# Substitutions in a minibinder against an EthD domain-containing protein

Target, an EthD domain-containing protein: MLKLVAVWSAPKPEDREAFETAYANVHAPLARALPNLTSLETILVAEGLEGAEAGAYRFAIMTWPDKAALERDEQTPEWLALRADAGGMIERFGVTLVSSIGHDG

Starting minibinder: SYAERIVRRLLEKGGIPEETAEKFADVVRQFIEGIRKGEFSKEDAISQGKGYLEVLEILVERFPESEKLRSAYEELKEALEQQ

Backbone model:
Amino acid sequence: MLKLVAVWSAPKPEDREAFETAYANVHAPLARALPNLTSLETILVAEGLEGAEAGAYRFAIMTWPDKAALERDEQTPEWLALRADAGGMIERFGVTLVSSIGHDG
Amino acid sequence: SYAERIVRRLLEKGGIPEETAEKFADVVRQFIEGIRKGEFSKEDAISQGKGYLEVLEILVERFPESEKLRSAYEELKEALEQQ
Repeated sequence: MLKLVAVWSAPKPEDREAFETAYANVHAPLARALPNLTSLETILVAEGLEGAEAGAYRFAIMTWPDKAALERDEQTPEWLALRADAGGMIERFGVTLVSSIGHDG
Repeated sequence: SYAERIVRRLLEKGGIPEETAEKFADVVRQFIEGIRKGEFSKEDAISQGKGYLEVLEILVERFPESEKLRSAYEELKEALEQQ
């Protein structure tokens, strides 16, 4: 299976409620709308391991059957909508988003 | 902008078919209807709409003959100015 792991940095504490609302009501539904996506996992980071500082605020793990399925989704209006919303959230909340593509190991 | 970099990268990688771009214009029109029905807070409408506007700007540049794209761009721009 092919996986995309998206890593979000933390918005300012005062913006987190607004971020969570936009993420739950807009961003995640746009990801679920991708026609070839097998699954979406969304993770809100609770704490760093062993009392360390957490390195991220949220993860998303998106799974496709293979790279061809991802490439088909990249050619859809749903993909454009999802990526446009990512850009809007980054600008609104001053966060970073880093996405990496890999395989289940 | 981040949205601009994404769309330009997609155009370079495999291209975005004009049909896909025009279907995206349909997504934008549905979003505008949602704004007008009060389905979004002002801040959410501006955030999502700004991302869509940046993508449409590039698509209009790429497909200058598409009336559907240009119309969606202008209508979204107007809708966001009214927020």

All structures and binding outcomes here are computed predictions, and none comes from an experiment.

## 1. K13Y+K23I

How does K13Y+K23I compare with the starting sequence, our first working design?

Prediction: It is expected to hurt badly. Binder Lys13 forms a salt bridge with target Glu74, which the uncharged tyrosine only grazes, and binder Gly15 loses its backbone hydrogen bond to target Gln75. Binder Ile23 rests on target Pro77 as the lysine does, so the lost charge pair is a plausible cause. Neither substitution is kept.

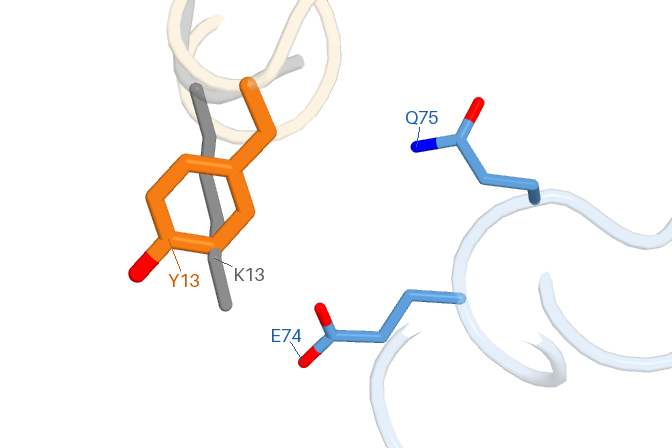
Binder substitution K13Y, with the old side chain gray, the new one orange, and target Glu74 and Gln75 blue. Only one of the repeated predictions is pictured each time, with dashes for its possible hydrogen bonds; the description keeps to bonds found in a majority of the models.

## 2. G15I+P17K+L59G

What does G15I+P17K+L59G do to the working design?

Prediction: This set should hurt greatly. In the binder's first loop, Ile15 lies against target Glu74 and Gln75 in place of glycine's hydrogen bond, and the nearby salt bridge to Glu74 disappears. Binder positions 17 and 59 lose their faint contacts. A branched residue may strain the loop, and glycine may loosen helix 3.

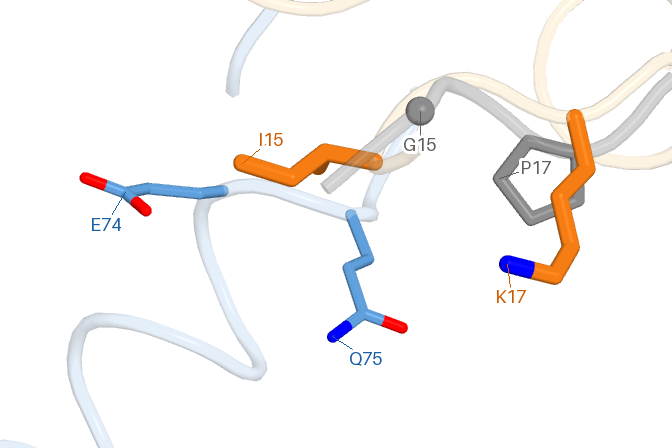
G15I and P17K beside target Glu74 and Gln75.

## 3. Y2R+F24Y

How does a design with Y2R+F24Y fare?

Prediction: Expect it to hurt considerably. Tyr2, in binder helix 1, hydrogen-bonds to target Arg83 and lies across Arg83, Ala86, Gly87, Ile90 and Leu97. Arginine keeps only Gly87 and Ile90, suggesting that this largely nonpolar patch prefers a ring. Binder Tyr24 retains phenylalanine's contacts, although its added hydroxyl could carry a cost too.

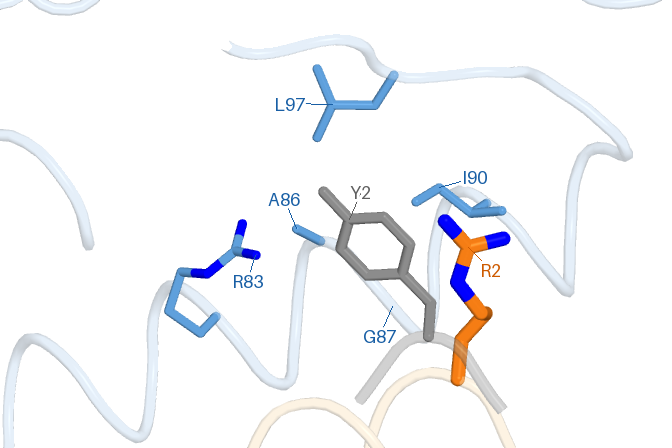
Y2R with target Arg83, Ala86, Gly87, Ile90 and Leu97.

## 4. G15Q+F24M+Y52I

What follows from G15Q+F24M+Y52I?

Prediction: These substitutions are expected to hurt severely. In the working design, Phe24 on helix 2 covers target Pro77, Leu80 and Ala81, while binder Tyr52 on helix 3 covers target Ala81 and Ala84. Removing both rings may leave that surface poorly filled, but the variant cannot be placed reliably, so its contacts are unknown.

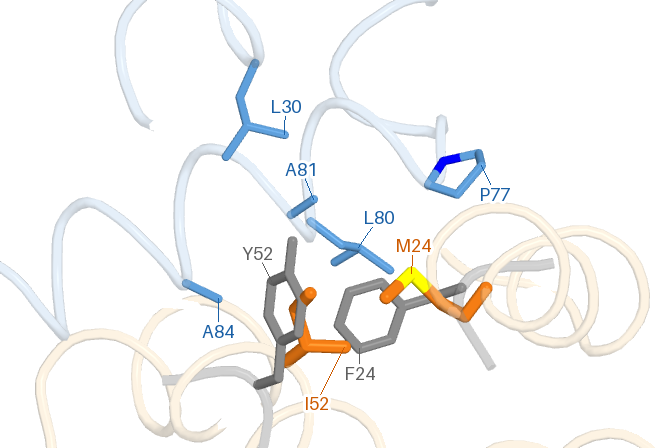
F24M and Y52I near target Pro77, Leu80, Ala81 and Ala84.

## 5. P17S+S47D+Y52I

Does P17S+S47D+Y52I help or hurt?

Prediction: It should hurt a great deal, and no trustworthy binding arrangement emerges. Ser47, on binder helix 3, normally hydrogen-bonds to the backbone of target Gly88 and touches Arg92. Aspartate lacks serine's hydroxyl donor, which offers one possible explanation, though the other substitutions may contribute.

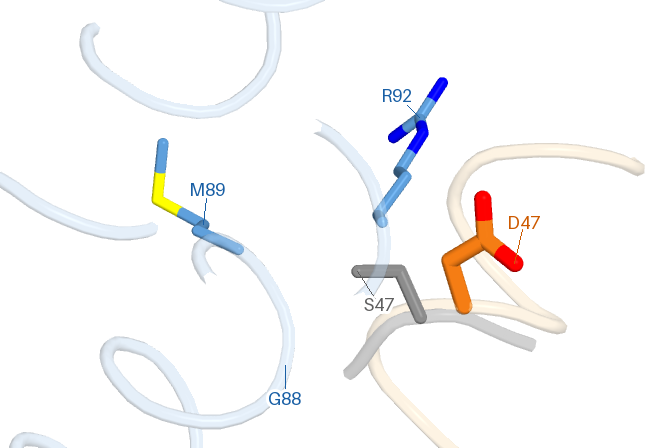
S47D alongside target Gly88, Met89 and Arg92.

## 6. L10V+S47K

What is the effect of L10V+S47K?

Prediction: The pair is expected to hurt heavily. Binder Lys47 gives up serine's hydrogen bond and brings a positive charge close to target Arg92, probably causing repulsion. On binder helix 1, Val10 meets target Trp79 and Arg83 instead of Glu74, and binder Tyr2 loses its hydrogen bond.

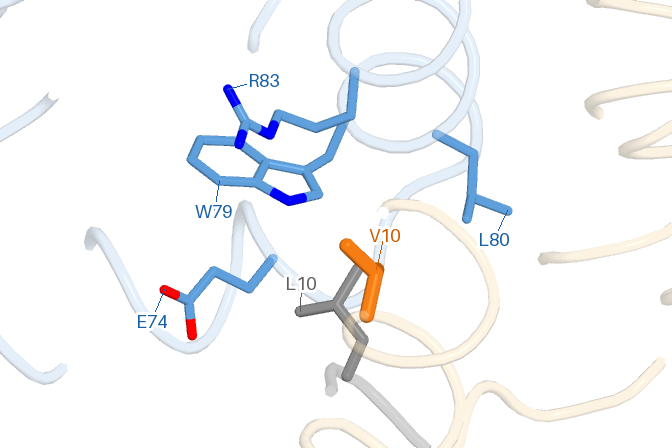
L10V among target Glu74, Trp79, Leu80 and Arg83.

## 7. Y2R+S47E+E54L

How does the working design respond to Y2R+S47E+E54L?

Prediction: Modelled binding is badly hurt. Binder Glu47 forms a salt bridge with target Arg92 but also approaches the target's negative Asp85. Binder Leu54 removes a like-charge pairing with target Glu91. Binder Arg2 gains a backbone hydrogen bond with Glu91 while leaving target Arg83, Ala86 and Leu97, and the salt bridge to target Glu74 breaks. The losses apparently outweigh the new polar contacts.

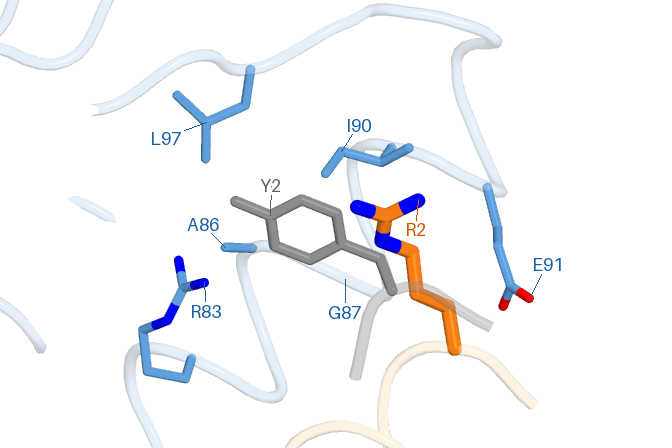
Y2R near target Arg83, Gly87, Ile90, Glu91 and Leu97.

## 8. Y2F+Q48K+V55I

What happens with Y2F+Q48K+V55I?

Prediction: Together they should hurt substantially. Without a hydroxyl, binder Phe2 cannot hydrogen-bond to target Arg83, and it no longer reaches Leu97. Binder Lys48 only brushes target Val26, where glutamine sits snugly, while binder Ile55 preserves the contact with target Ala84. Backbone hydrogen bonds involving target Gln75 and Gly88 also go, so several small losses may add up.

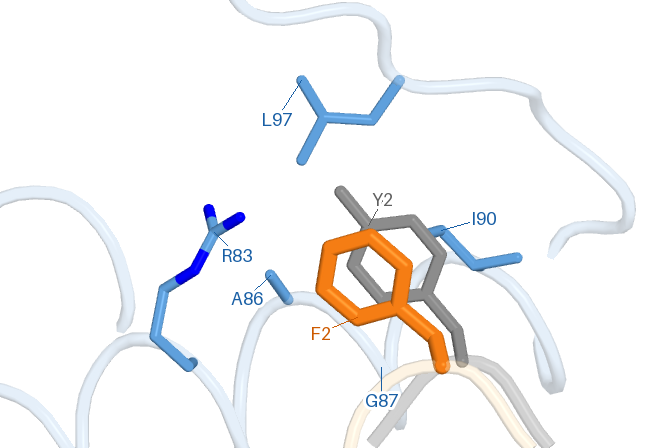
Y2F with target Arg83, Ala86, Gly87, Ile90 and Leu97.

## 9. Y2F+F24D

What should we expect of Y2F+F24D?

Prediction: It is expected to hurt severely, leaving the complex too uncertain to read. Aspartate at binder position 24 would put a charge against nonpolar target Pro77, Leu80 and Ala81, where shedding water is likely costly. Losing the hydroxyl of binder Tyr2 may compound this.

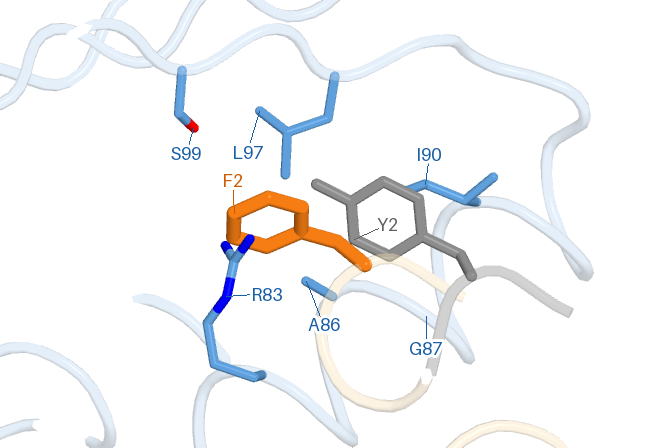
Y2F, with the variant laid onto the earlier design's pose, near target Arg83, Ile90, Leu97 and Ser99.

## 10. I16L+I58V

How does I16L+I58V compare with the working design?

Prediction: This pair is expected to help. Leu16, in the binder's loop, touches target Leu80 as isoleucine does, and binder position 58 has no lasting target contact in either form. Binder Gly15 even loses its hydrogen bond, so that bond appears dispensable. The contacts do not explain the gain. Both substitutions enter the working design.

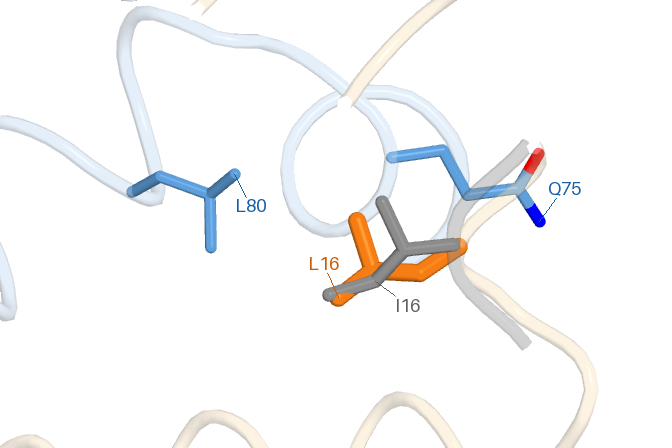
I16L beside target Gln75 and Leu80.

## 11. L10I+E54K

What does adding L10I+E54K do?

Prediction: It should hurt. Binder Leu10 rests against target Glu74, whereas isoleucine only skims Glu74, Trp79 and Leu80. Binder Lys54 removes the like charge near target Glu91 but finds no stable partner. Looser packing at position 10 may be responsible, and the working design stays unchanged.

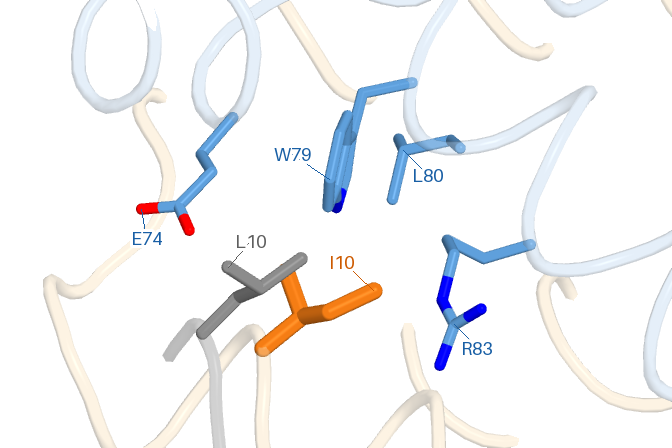
L10I among target Glu74, Trp79, Leu80 and Arg83.

## 12. S47N+Y52E

Does S47N+Y52E help or hurt?

Prediction: Expect it to hurt greatly. Binder Asn47 still touches target Arg92 but misses serine's hydrogen bond to Gly88. Binder Glu52 leaves target Ala81 and scarcely reaches Ala84, and a carboxylate is probably a poor match for their methyl groups. Meanwhile, the salt bridge to target Arg92 passes from binder Asp44 to Glu43.

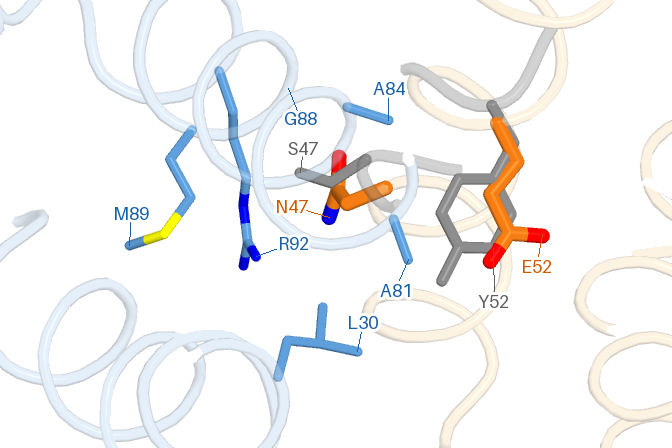
S47N and Y52E with target Ala81, Ala84, Gly88 and Arg92.

## 13. D44Y+V55F

How does a design carrying D44Y+V55F fare?

Prediction: Computed binding is hurt considerably. Binder Tyr44 trades aspartate's salt bridge with target Arg92 for contact with Val26, although binder Glu43 picks up the bridge. Binder Phe55 extends beyond target Ala84 to Leu80 and Arg83. The extra bulk may disturb the fit, since binder Tyr2 loses target Ala86 and binder Ser47 loses its hydrogen bond.

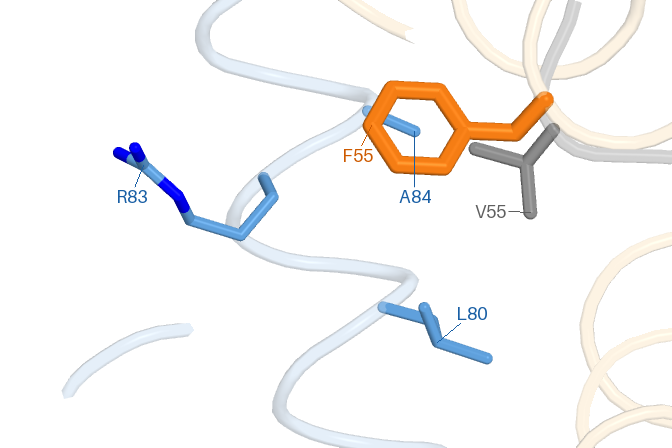
V55F against target Leu80, Arg83 and Ala84.

## 14. E4K+I6V

What is the effect of E4K+I6V?

Prediction: These helix 1 substitutions should help. Binder Val6 maintains isoleucine's contact with target Arg83 using a smaller side chain, and neither glutamate nor lysine at binder position 4 engages the target consistently. The contacts reveal no cause, and neither substitution can be credited alone. Both are carried forward.

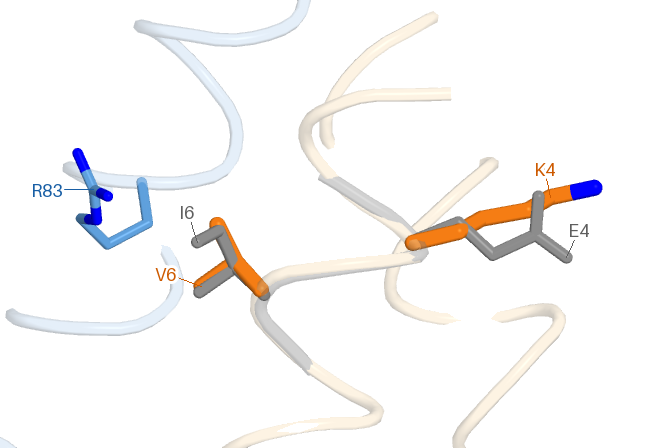
I6V and E4K with target Arg83.

## 15. T20N+G51Y

What follows from T20N+G51Y?

Prediction: The pair is expected to hurt badly. Thr20, on binder helix 2, hydrogen-bonds to the backbone of target Gln75 and nestles against Gln75, Thr76 and Pro77. Asparagine hardly engages them. Binder Tyr51 gains packing from target Ala84 to Glu91 and a hydrogen bond to Glu91, but binder Tyr2 and Ser47 lose contacts. A ring in place of glycine may wedge the helices apart.

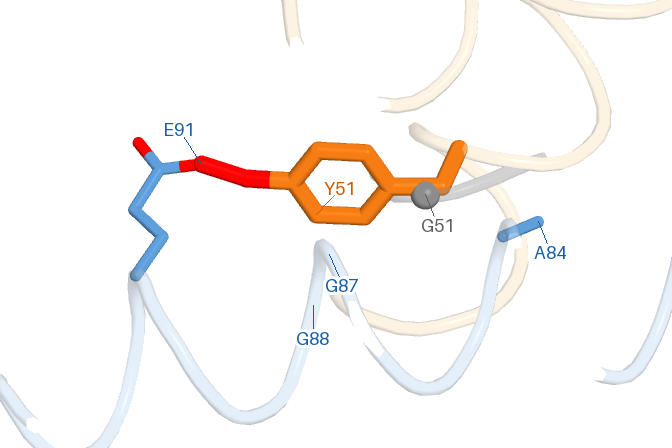
G51Y facing target Ala84, Gly87, Gly88 and Glu91.

## 16. V27I+S41L+E54D

How does the working design respond to V27I+S41L+E54D?

Prediction: Expect the set to help. On binder helix 2, Ile27 settles onto target Pro77, which valine only grazes, and binder Phe24 regains contact with that proline. Binder Leu41 lightly brushes target Thr21, binder Asp44 gains target Ala22, and binder Asp54 remains near the like-charged target Glu91. Fuller coverage of Pro77 is a plausible, unisolated cause. All three join the working design.

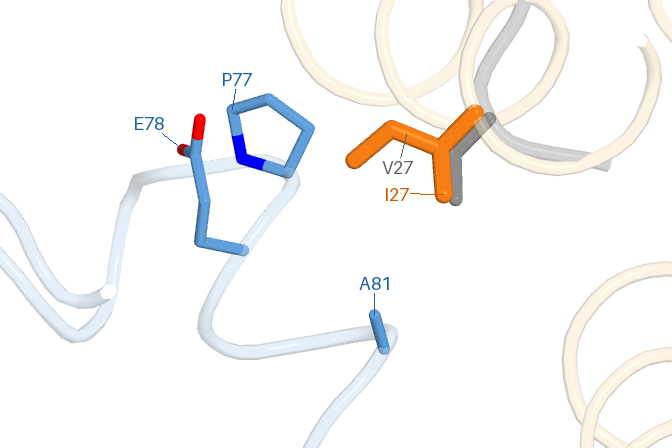
V27I beside target Pro77, Glu78 and Ala81.

## 17. A3F+T20Q

What happens with A3F+T20Q?

Prediction: It should hurt substantially. Binder Phe3 presses on target Arg83, Ala84 and Gly87, but its neighbour Tyr2 loses target Arg83 and Ala86, hydrogen bond included. The two rings may compete for space. Binder Gln20 also forfeits threonine's hydrogen bond to target Gln75 and most of its packing.

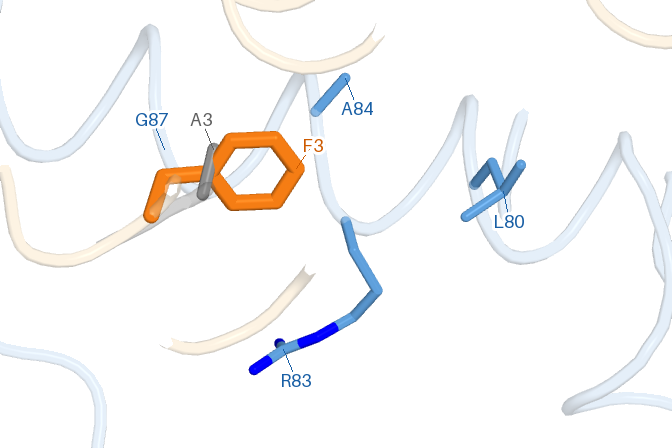
A3F near target Leu80, Arg83, Ala84 and Gly87.

## 18. Y2W+Y52I

What should we expect of Y2W+Y52I?

Prediction: Predicted binding is essentially unchanged. Binder Trp2 covers the same target patch as tyrosine, without the hydrogen bond to Arg83. Binder Ile52 retains only a trace of contact with target Ala84, while binder Gly15 recovers its bond to target Gln75. Broad aromatic coverage may suffice at position 2, and the ring at 52 seems replaceable in this setting. The pair is not adopted.

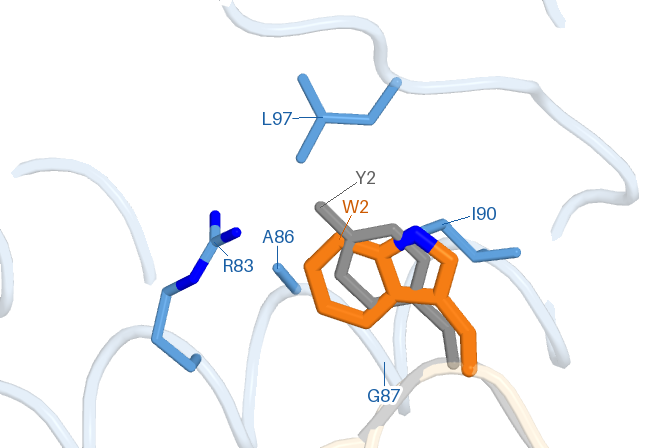
Y2W with target Arg83, Ala86, Gly87, Ile90 and Leu97.

## 19. A3I+Q48W

Does A3I+Q48W help or hurt?

Prediction: It is expected to hurt greatly. Binder Trp48 spreads from target Val26 to Leu30 and Asp85, and binder Ile3 meets target Arg83 and Ala84. However, binder Tyr2 slips off target Ala86 and Gly87. As in design 17, bulk at position 3 may displace the ring, though the tryptophan could also be responsible.

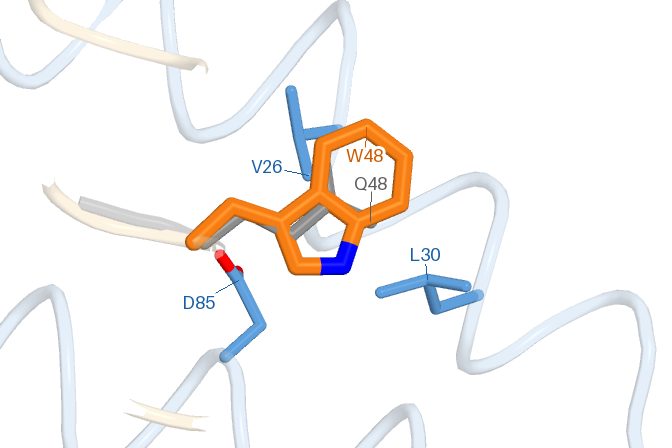
Q48W alongside target Val26, Leu30 and Asp85.

## The final design

The best design carries E4K+I6V+I16L+V27I+S41L+E54D+I58V, from designs 10, 14 and 16. It is predicted to bind far better than the start, with a confidently modelled interface.

Final sequence: SYAKRVVRRLLEKGGLPEETAEKFADIVRQFIEGIRKGEFLKEDAISQGKGYLDVLEVLVERFPESEKLRSAYEELKEALEQQ

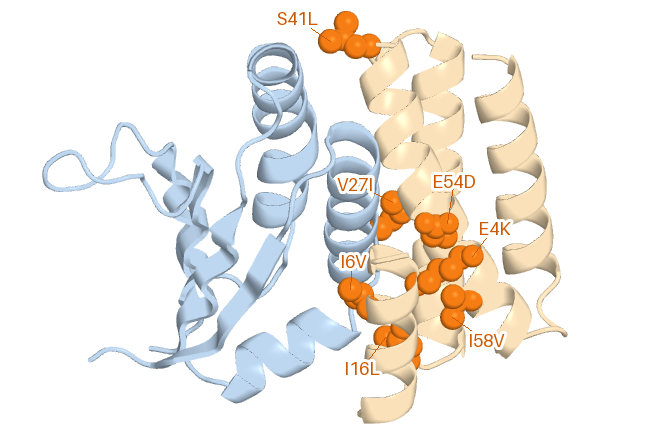
The final complex, with the target pale blue, the binder pale orange and side chains that differ from the start as orange spheres.

## What this target wants from a binder

Because every design combines substitutions, preferences at single positions are inferences. The predictions favor a large aromatic residue at binder position 2, tyrosine or possibly tryptophan, spanning target Arg83, Ala86, Gly87, Ile90 and Leu97. They also favor nonpolar coverage of target Pro77, Leu80, Ala81 and Ala84, supplied by binder Leu16, Phe24, Ile27, Tyr52 and Val55, with binder Val6 against target Arg83.

Around this core, the favored designs use small hydroxyl side chains, binder Thr20 and Ser47, to bond to the target backbone at Gln75 and Gly88. Opposite charges pair binder Lys13 with target Glu74 and binder Asp44 with target Arg92.

On the binder, the predictions argue against arginine at position 2, charge at 24, 47 or 52, and bulky replacements at 3, 15, 51 or 55. Added contacts repeatedly fail to pay when Tyr2 loses part of its patch, whereas each favorable step includes a modest exchange among valine, isoleucine and leucine.